# A nanobody against the pseudouridine synthase RluF

The starting design is a 125-residue nanobody that meets its target with all three CDR loops. The target is the dual-specificity RNA pseudouridine synthase RluF from Candidatus Pelagibacterales.

Target sequence: MMHKKIRIAKLLANYNQGSRRRIEELIKNNKVIVNKHTINSPVTFVNTDDEIFVNNRKVKFEKKLKVFKFYKPKNIICSKAKQDNKDIIYDIIPKKFKNFIFAGRLDYNSEGLMILTNSSKITRTLELPKNKFPRTYQVRVYGDCNLKNIKEKSKGSIINGKKYLPFRFVLNSKIKKNTNLEITLFEGKKNEIKEIFKSIKLQVNKLKRVKYGPFCLNRMKPLDIKEITNSEFKEYENYIRKQKG

Starting nanobody: QVQLVESGGGSVQAGGSLRLSCAASGTGGIIIRMGWFRQAPGKEREGVAALNVASGNTYYADSVKGRFTVSLDNAKNTVYLQMNSLKPEDTALYYCAARAVYRPPDGFTTIYQYWGQGTQVTVSA

The two are predicted to dock like this:
């Protein structure tokens, strides 16, 4: 841990205070204070020993990597923008995580595994499309389910002008018009599973992400926050190494 | 079903204090937000205070800021409203309300699905 100073926008971006461009905008608007002095130049050099305020909030420099699994319940918005009549994800987690960031956004009506971490590098790595981290869902659909139609869509599809990558599926059970599937996607497009099944006239009644890369929801209950295991982190690292090869 | 039971109401002189309690019980979802509302005679029901269960964030009506405090005892599933420096205009029937995460609002303007029967607070001059 060197005492070397770096540009303030780089430091603050590394500690989850926004993009470099956003931080430079805040500097221009006199919203950044360093050691009791308002800073107006993006060419300002700092380290974690400096006292920094952004928007009148003191920046806390966590020195240890922390990565958690979170079970997102349904009916919560994965957005930083507040909406008066809807709960956002930061309203339903303990205050000690207010400076943590989420990876693996889920739709309002979807539930299941999200990743919560103080590392912007990990969130970018998990979400970067080229890394193709597998996301596994428990899915229940309603309707006359023809597995041939699902198999055809699983090879990749274009629906309403949007291209969806191939996915994997496993049939778990079928009772009357309810079909339970396990679906593994290799991308994070909005409403993907719902749009795919809508295109073959099936209604998604349950959508729960149970796995994101090496991270598994297991027996976690809604709202649980649980630190990842050493094994899960090793599998994450191994996956990243293979991507570089 | 979530059931909400209020207690702690009563009569007090102006400047006095009361502490309301709202115990949540039953099944029907995970409670993520609890709020206090009040309705004075001849007036519309108004929000007083609210608390997000996990974050602990609180919200207050302007008329009660600095005088009322909402808090939570997770072990007892009980939310409290500490009312200090009470004024005659605080006289009302006070209701507890709760939002559960697996019960979407019916109509996008109603965010609380469960309500108590209310507890009377009377503040005399």
């Amino acid at each position: 841990m060197m005492h070397k100073k770096i540009r303030i926008a780089k430091l603050l971006a590394n500690y989850n205070q926004g993009s470099r461009r956003r931080i430079e905008e805040l500097i221009k608007n006199n919203k950044v204070i360093v050691n009791k002095h308002t800073i107006n130049s993006p060419v300002t050099f700092v380290n974690t020993d400096d006292e920094i305020f952004v928007n009148n909030r003191k920046v806390k420099f966590e020195k240890k990597l922390k990565v958690f699994k979170f079970y997102k319940p349904k009916n919560i918005i994965c957005s930083k923008a507040k909406q008066d009549n809807k709960d956002i994800i930061y309203d339903i987690i303990p205050k000690k995580f207010k400076n943590f960031i989420f990876a693996g956004r889920l739709d309002y009506n979807s539930e299941g595994l999200m990743i919560l971490t103080n590392s912007s590098k990990i969130t970018r790595t998990l979400e970067l499309p080229k890394n193709k981290f597998p996301r596994t869902y428990q899915v229940r659909v309603y309707g006359d389910c023809n597995l041939k139609n699902i198999k055809e869509k699983s090879k990749g599809s274009i629906i309403n002008g949007k291209k969806y990558l191939p996915f994997r599926f496993v049939l778990n059970s079928k009772i009357k018009k309810n079909t339970n599937l396990e679906i593994t996607l290799f991308e994070g497009k909005k409403n993907e599973i719902k749009e795919i099944f809508k295109s073959i006239k099936l209604q998604v009644n349950k959508l729960k992400r149970v796995k994101y890369g090496p991270f598994c929801l297991n027996r976690m209950k809604p709202l649980d926050i649980k630190e990842i295991t050493n094994s899960e982190f090793k599998e994450y690292e191994n996956y990243i190494r293979k991507q570089k090869g | 079903q979530v059931q909400l039971v209020e207690s702690g109401g009563g009569s007090v002189q102006a400047g006095g204090s009361l502490r309301l309690s709202c115990a949540a019980s039953g099944t029907g979802g995970i409670i993520i937000r609890m709020g206090w509302f009040r309705q004075a005679p001849g007036k519309e029901r108004e929000g007083v205070a609210a608390l997000n269960v996990a974050s602990g964030n609180t919200y207050y009506a302007d008329s009660v800021k600095g005088r009322f405090t909402v808090s939570l005892d997770n072990a007892k599933n009980t939310v409290y409203l500490q009312m200090n420096s009470l004024k005659p205009e605080d006289t009302a029937l006070y209701y507890c309300a709760a939002r559960a995460v697996y019960r979407p609002p019916d109509g996008f303007t109603t965010i609380y699905q469960y309500w108590g029967q209310g507890t009377q607070v009377t503040v005399s001059a």

Numbering is sequential along each chain, not by antibody convention. In CDR1, Ile30 rests on target Leu223, and Ile32 on target Asp87 and Ile92. In CDR2, Asn52 and Ala54 cover target Asp91 to Ile93, while Ser55 hydrogen-bonds to the Asp91 backbone and Asn57 to target Lys95. In CDR3, Arg99 forms a salt bridge with target Asp87, Val101 and Tyr102 meet target Pro73, and Ile111 touches target Asn85.

All structures and binding outcomes here are computed predictions, not measurements. Each round modifies the baseline, the best design so far, and only swaps that improve it are carried forward.

## Round 1: Arg33 to Lys, Thr110 to Gly

In silico, these swaps should lower affinity. Binder Arg33 only grazes target Asp87, and Thr110 has no steady partner. The variant cannot be placed reliably, and such sparse contacts do not explain the loss.

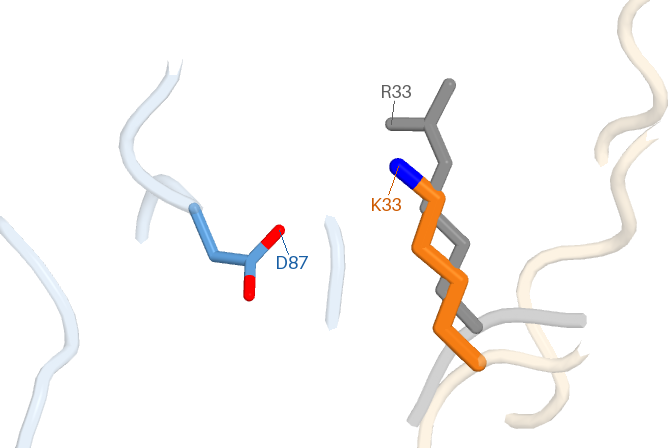
Arg33 to Lys beside target Asp87, with the old side chain gray, the new one orange and the target blue. These views use one predicted model apiece and draw its polar contacts as dashes; the text follows the consensus of the predictions, so the two can differ.

## Round 2: Arg33 to Lys, Ile111 to Leu

Applied to the baseline, this pair is predicted to disfavor binding. It shortens the cation near target Asp87 and moves the branch point of the side chain on target Asn85. With the variant's position uncertain, this round cannot apportion blame.

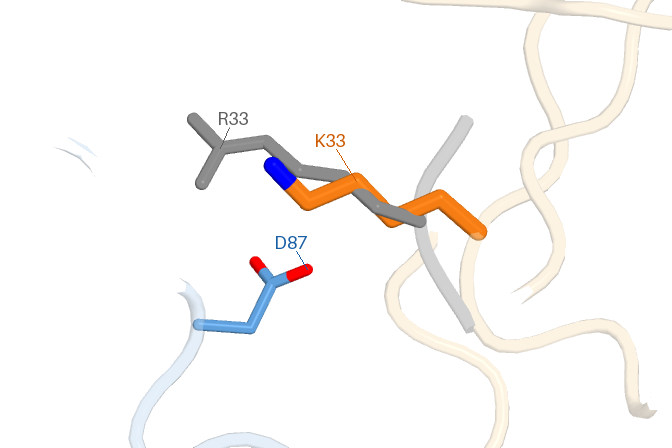
Arg33 to Lys near target Asp87.

## Round 3: Asn52 to Lys, Ser55 to Trp

The computed result of these swaps is weaker binding. Both original residues are small and contact target Asp91, and the variant finds no clear placement. A long cation and a bulky indole may be hard to accommodate there.

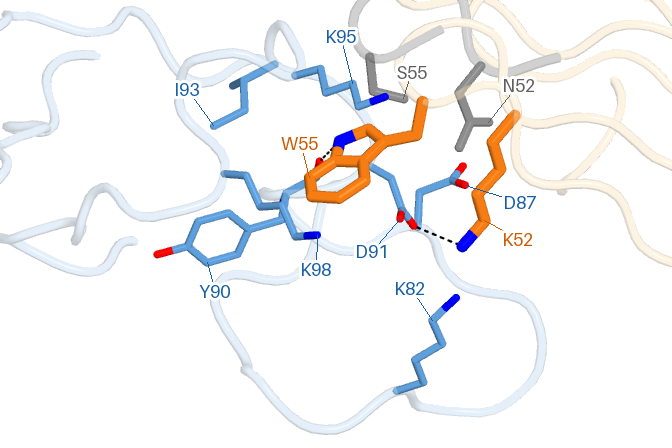
Asn52 to Lys and Ser55 to Trp, with target Asp87, Tyr90, Asp91 and Lys95.

## Round 4: Ile32 to Gly

This swap is a predicted loss for binding. It removes the side chain lying against target Asp87 and Ile92, and no dependable pose remains. Lost hydrophobic contact or a looser CDR1 could be responsible.

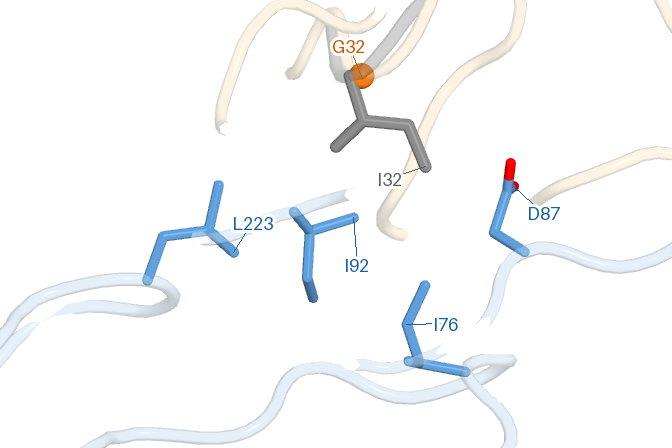
Ile32 to Gly, overlaid on the earlier pose, with target Ile76, Asp87, Ile92 and Leu223.

## Round 5: Arg33 to Lys, Phe108 to Asn

In silico, the two swaps should reduce affinity. Binder Phe108 has no lasting target contact, and Arg33 merely brushes target Asp87. The variant's placement is unresolved, leaving the cause open.

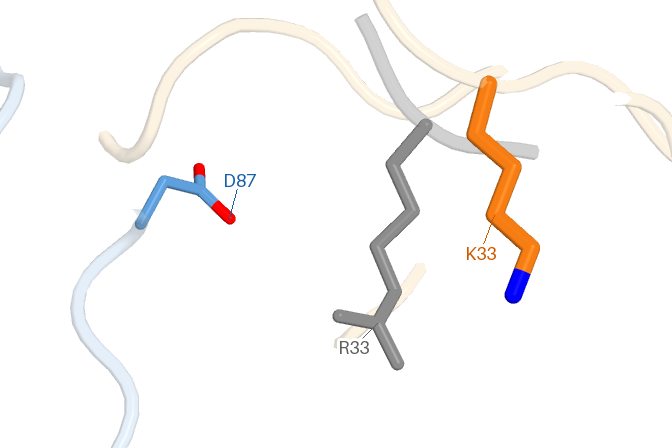
Arg33 to Lys alongside target Asp87.

## Round 6: Ser55 to Arg, Arg103 to Asn

On the baseline, these swaps are expected to disfavor binding. Binder Ser55 bonds to the backbone of target Asp91, whereas Arg103 has no regular partner. Losing that bond is a plausible cause, though no reliable structure confirms it.

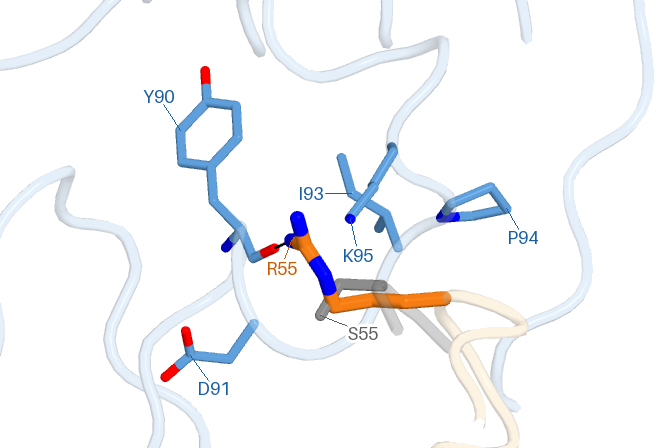
Ser55 to Arg among target Tyr90, Asp91, Ile93, Pro94 and Lys95.

## Round 7: Ile111 to Leu

Computation gives tighter binding for this swap, and it joins the baseline. The nanobody shifts, and its residue 111 moves from target Asn85 to Asn75. Binder Arg103 replaces Tyr102 against target Pro222, Phe108 meets target Lys206, and the Gly107 backbone bonds to target Lys208.

Leucine's different branching apparently lets CDR3 settle differently. Its success alone also implicates Lys33 in the loss of round 2.

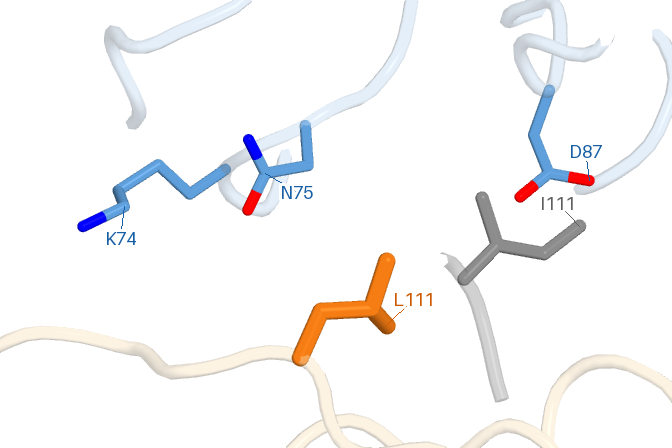
Ile111 to Leu, with the old binder overlaid on the new pose, beside target Lys74, Asn75 and Asp87.

## Round 8: Asn52 to Phe, Ala100 to Gly

This pair is a large predicted gain for binding, and both swaps are kept. Where binder Asn52 touched target Asp91, the phenyl ring spans Asp87, Asp91 and Ile92. Binder residue 100 has no steady contact in either form.

The pose shifts again. Binder Tyr59 reaches target Asp91, Arg99 bonds to the backbone of target Lys74 and Asn75, and Arg33 leaves the like charge of target Lys82. Binder Ile32 and Val101 loosen from target Leu223 and Pro73, respectively. The broad ring probably helps, though glycine's flexibility may also contribute.

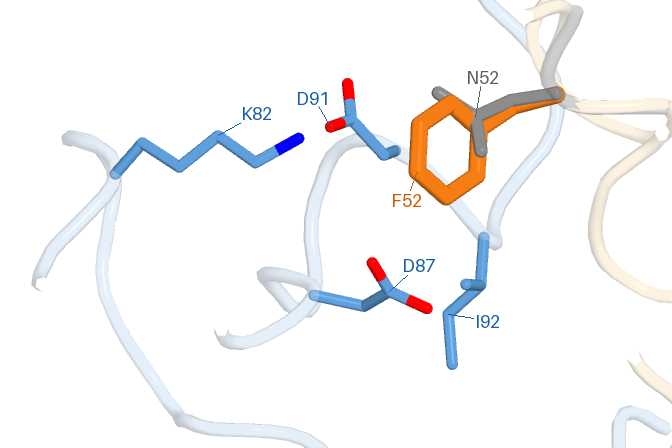
Asn52 to Phe with target Lys82, Asp87, Asp91 and Ile92.

## Round 9: Ser55 to Gly, Arg99 to Gln

In silico, these swaps should sharply lower affinity. Glycine lacks the hydroxyl that serine offers the backbone of target Asp91, and neutral glutamine cannot keep arginine's salt bridge to target Asp87. No trustworthy pose emerges, and either loss could matter.

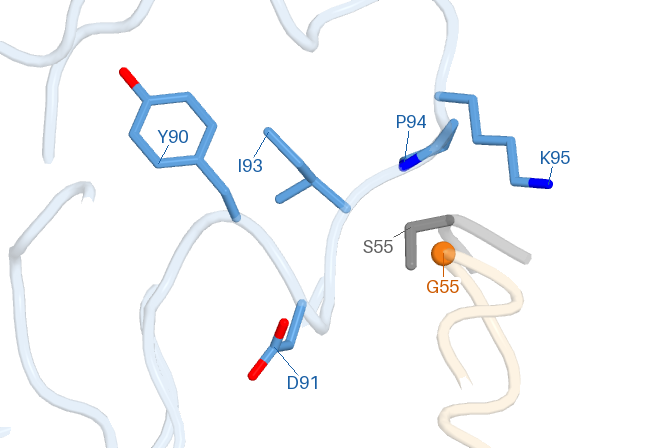
Ser55 to Gly near target Tyr90, Asp91 and Ile93.

## Round 10: Phe52 to Gly

Applied to the baseline, this swap strongly disfavors modelled binding. The ring's contacts with target Asp87, Asp91 and Ile92 dwindle to a graze of Asp91. Binder Arg99 loses its bond to target Lys74, and Arg33 again approaches target Lys82. The ring therefore seems to support neighbouring contacts as well as its own.

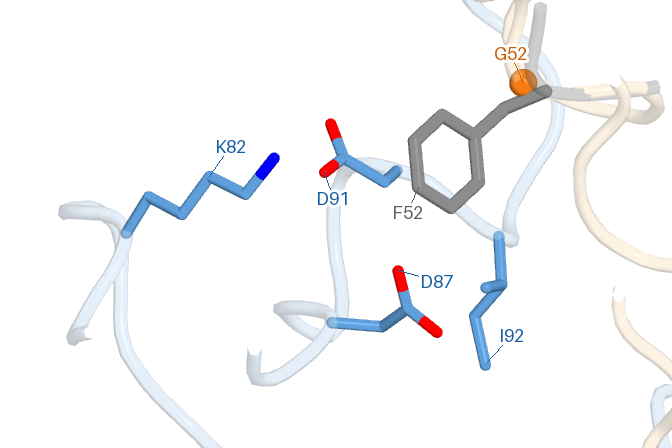
Phe52 to Gly with target Lys82, Asp87, Asp91 and Ile92.

## Round 11: Ser55 to Asn

Weaker binding is computed for this swap. The backbone hydrogen bond moves from target Asp91 to Tyr90, and asparagine leans on target Pro94 and Lys95. Binder Asn57 loses its bond to Asp91, and Tyr59 its packing there. The longer side chain appears to disturb the network around that aspartate.

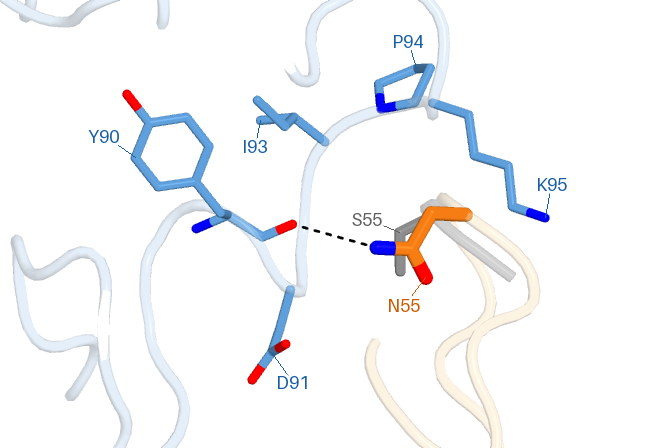
Ser55 to Asn among target Tyr90, Asp91, Pro94 and Lys95.

## Round 12: Phe52 to Lys

This swap is a large predicted loss for binding. Lysine could in principle pair with target Asp87 or Asp91, yet the variant has no well-defined placement. The patch, which includes target Ile92, seems to prefer a flat nonpolar surface to a flexible countercharge.

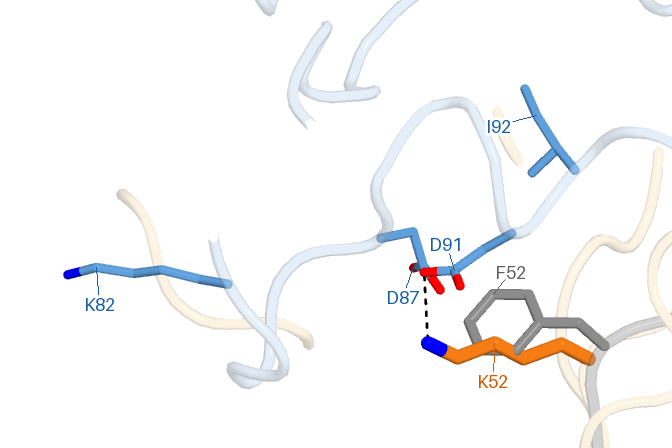
Phe52 to Lys beside target Lys82, Asp87, Asp91 and Ile92.

## Round 13: Ile30 to Val, Arg99 to Lys

In silico, this pair should lower affinity. Binder Val30 still touches target Leu223, and Lys99 retains the salt bridge to target Asp87, but the bonds to the backbone of target Lys74 and Asn75 disappear. Arginine's branched guanidinium probably serves more partners than lysine's amine can, although the smaller Val30 may share the blame.

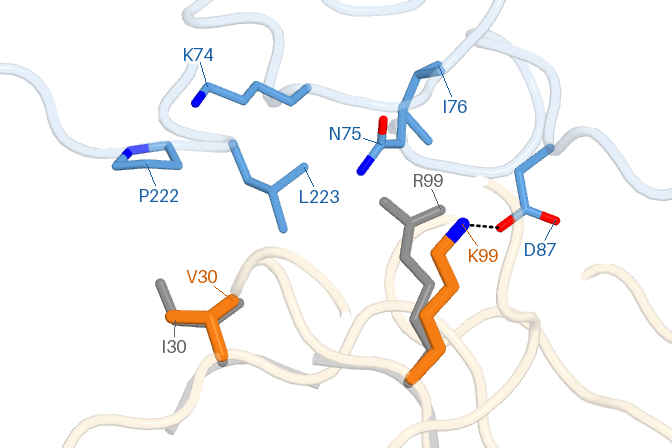
Ile30 to Val and Arg99 to Lys, with target Lys74, Asn75, Asp87 and Leu223.

## Round 14: Arg33 to Phe, Ala54 to Val

Made on the baseline, these swaps are predicted to disfavor binding strongly. Binder Arg33 by now forms a salt bridge with target Asp87, while phenylalanine finds no stable partner. Binder Tyr59 loses its hold on target Asp91, and Arg99 its bond to target Lys74.

Binder Val54 adds contact with target Pro94, Ile30 with target Pro222, and Val101 with target Pro73 and Asn75. These additions apparently cannot repay the lost polar interactions.

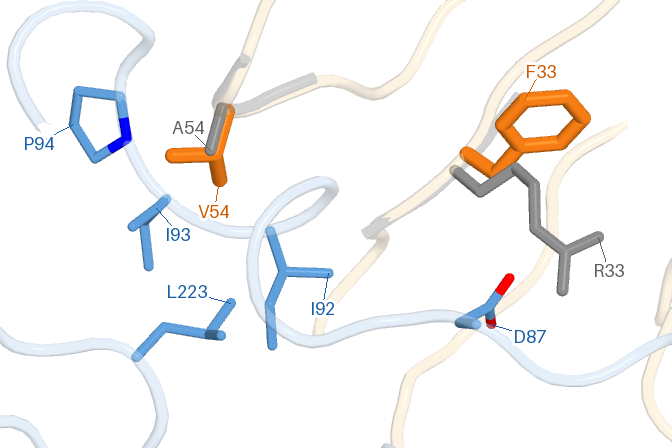
Arg33 to Phe and Ala54 to Val, with target Asp87, Ile92, Ile93 and Pro94.

## Round 15: Arg33 to Lys, Thr110 to Gly

The computed outcome is tighter binding, and both swaps enter the baseline. Binder Lys33 keeps the salt bridge to target Asp87 and also lies against that residue, while position 110 stays without steady contact.

The same pair lost in round 1, when Arg33 scarcely reached Asp87. The intervening shifts in pose may make lysine suitable, although Gly110 could also act through loop shape.

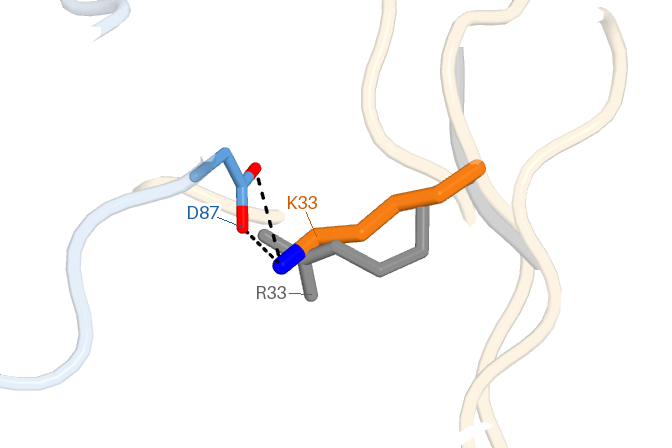
Arg33 to Lys next to target Asp87.

## Round 16: Ile32 to Trp

This swap is a modelled loss for binding. Isoleucine only skims target Pro73, Ile92 and Leu223. Tryptophan presses against these and target Ile76, and hydrogen-bonds to target Asp87, but binder Arg99 loses its bond to target Lys74. The added bulk may displace a more valuable interaction.

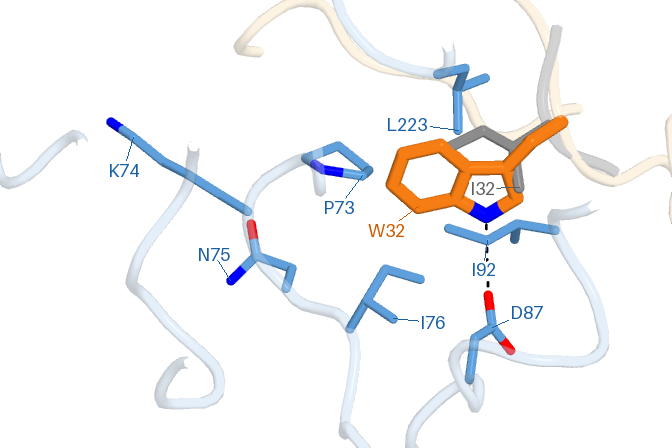
Ile32 to Trp among target Pro73, Lys74, Ile76, Asp87, Ile92 and Leu223.

## Round 17: Ile32 to Glu, Asn57 to Asp

In silico, these swaps should greatly lower affinity. Glutamate brings charge toward nonpolar target Pro73, Ile92 and Leu223, and aspartate replaces a hydrogen-bond partner of target Asp91 with a like charge. Desolvation and repulsion are likely costs, though the variant cannot be positioned with certainty.

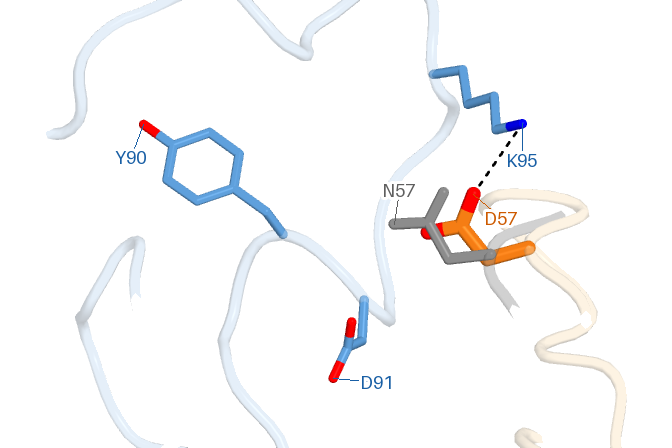
Asn57 to Asp near target Tyr90, Asp91 and Lys95.

## The resulting design

The best design is that of round 15, with predicted binding far better than at the start. It carries Arg33 to Lys, Asn52 to Phe, Ala100 to Gly, Thr110 to Gly and Ile111 to Leu, and its interface is modelled with confidence.

Final nanobody: QVQLVESGGGSVQAGGSLRLSCAASGTGGIIIKMGWFRQAPGKEREGVAALFVASGNTYYADSVKGRFTVSLDNAKNTVYLQMNSLKPEDTALYYCAARGVYRPPDGFTGLYQYWGQGTQVTVSA

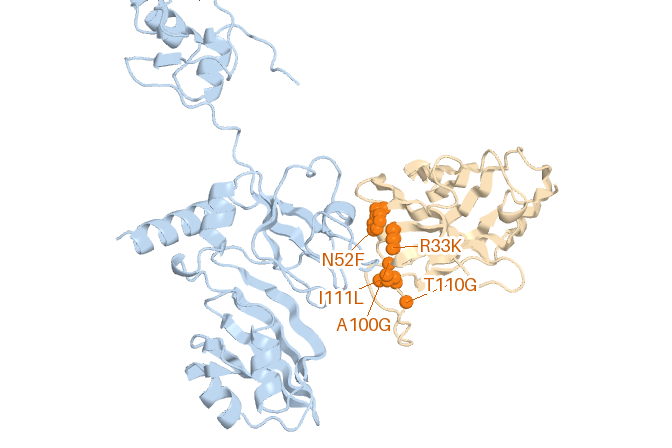
The final complex, with the target pale blue, the binder pale orange and the changed side chains as orange spheres.

## What the target wants

The predictions favor a binder centred on target Asp87, Asp91 and Ile92. In the binder's CDR2, that means an aromatic ring at 52, a small hydroxyl at 55, and Asn57 and Tyr59 as hydrogen-bond partners for Asp91, with Ala54 against target Ile92 and Ile93.

Target Asp87 is best served by cations at binder 33 and 99. Arginine suits 99, where it also reaches the target backbone, while lysine at 33 is favored only in the later pose, together with Gly110. Leucine is preferred at binder 111, and Val101 and Tyr102 cover target Pro222.

The predictions argue against glycine or lysine at binder 52, larger residues at 55, glycine or tryptophan at 32, and paired acids at 32 and 57. Extra contact is a poor trade when it disrupts the bonds to target Asp91 or the Lys74 backbone.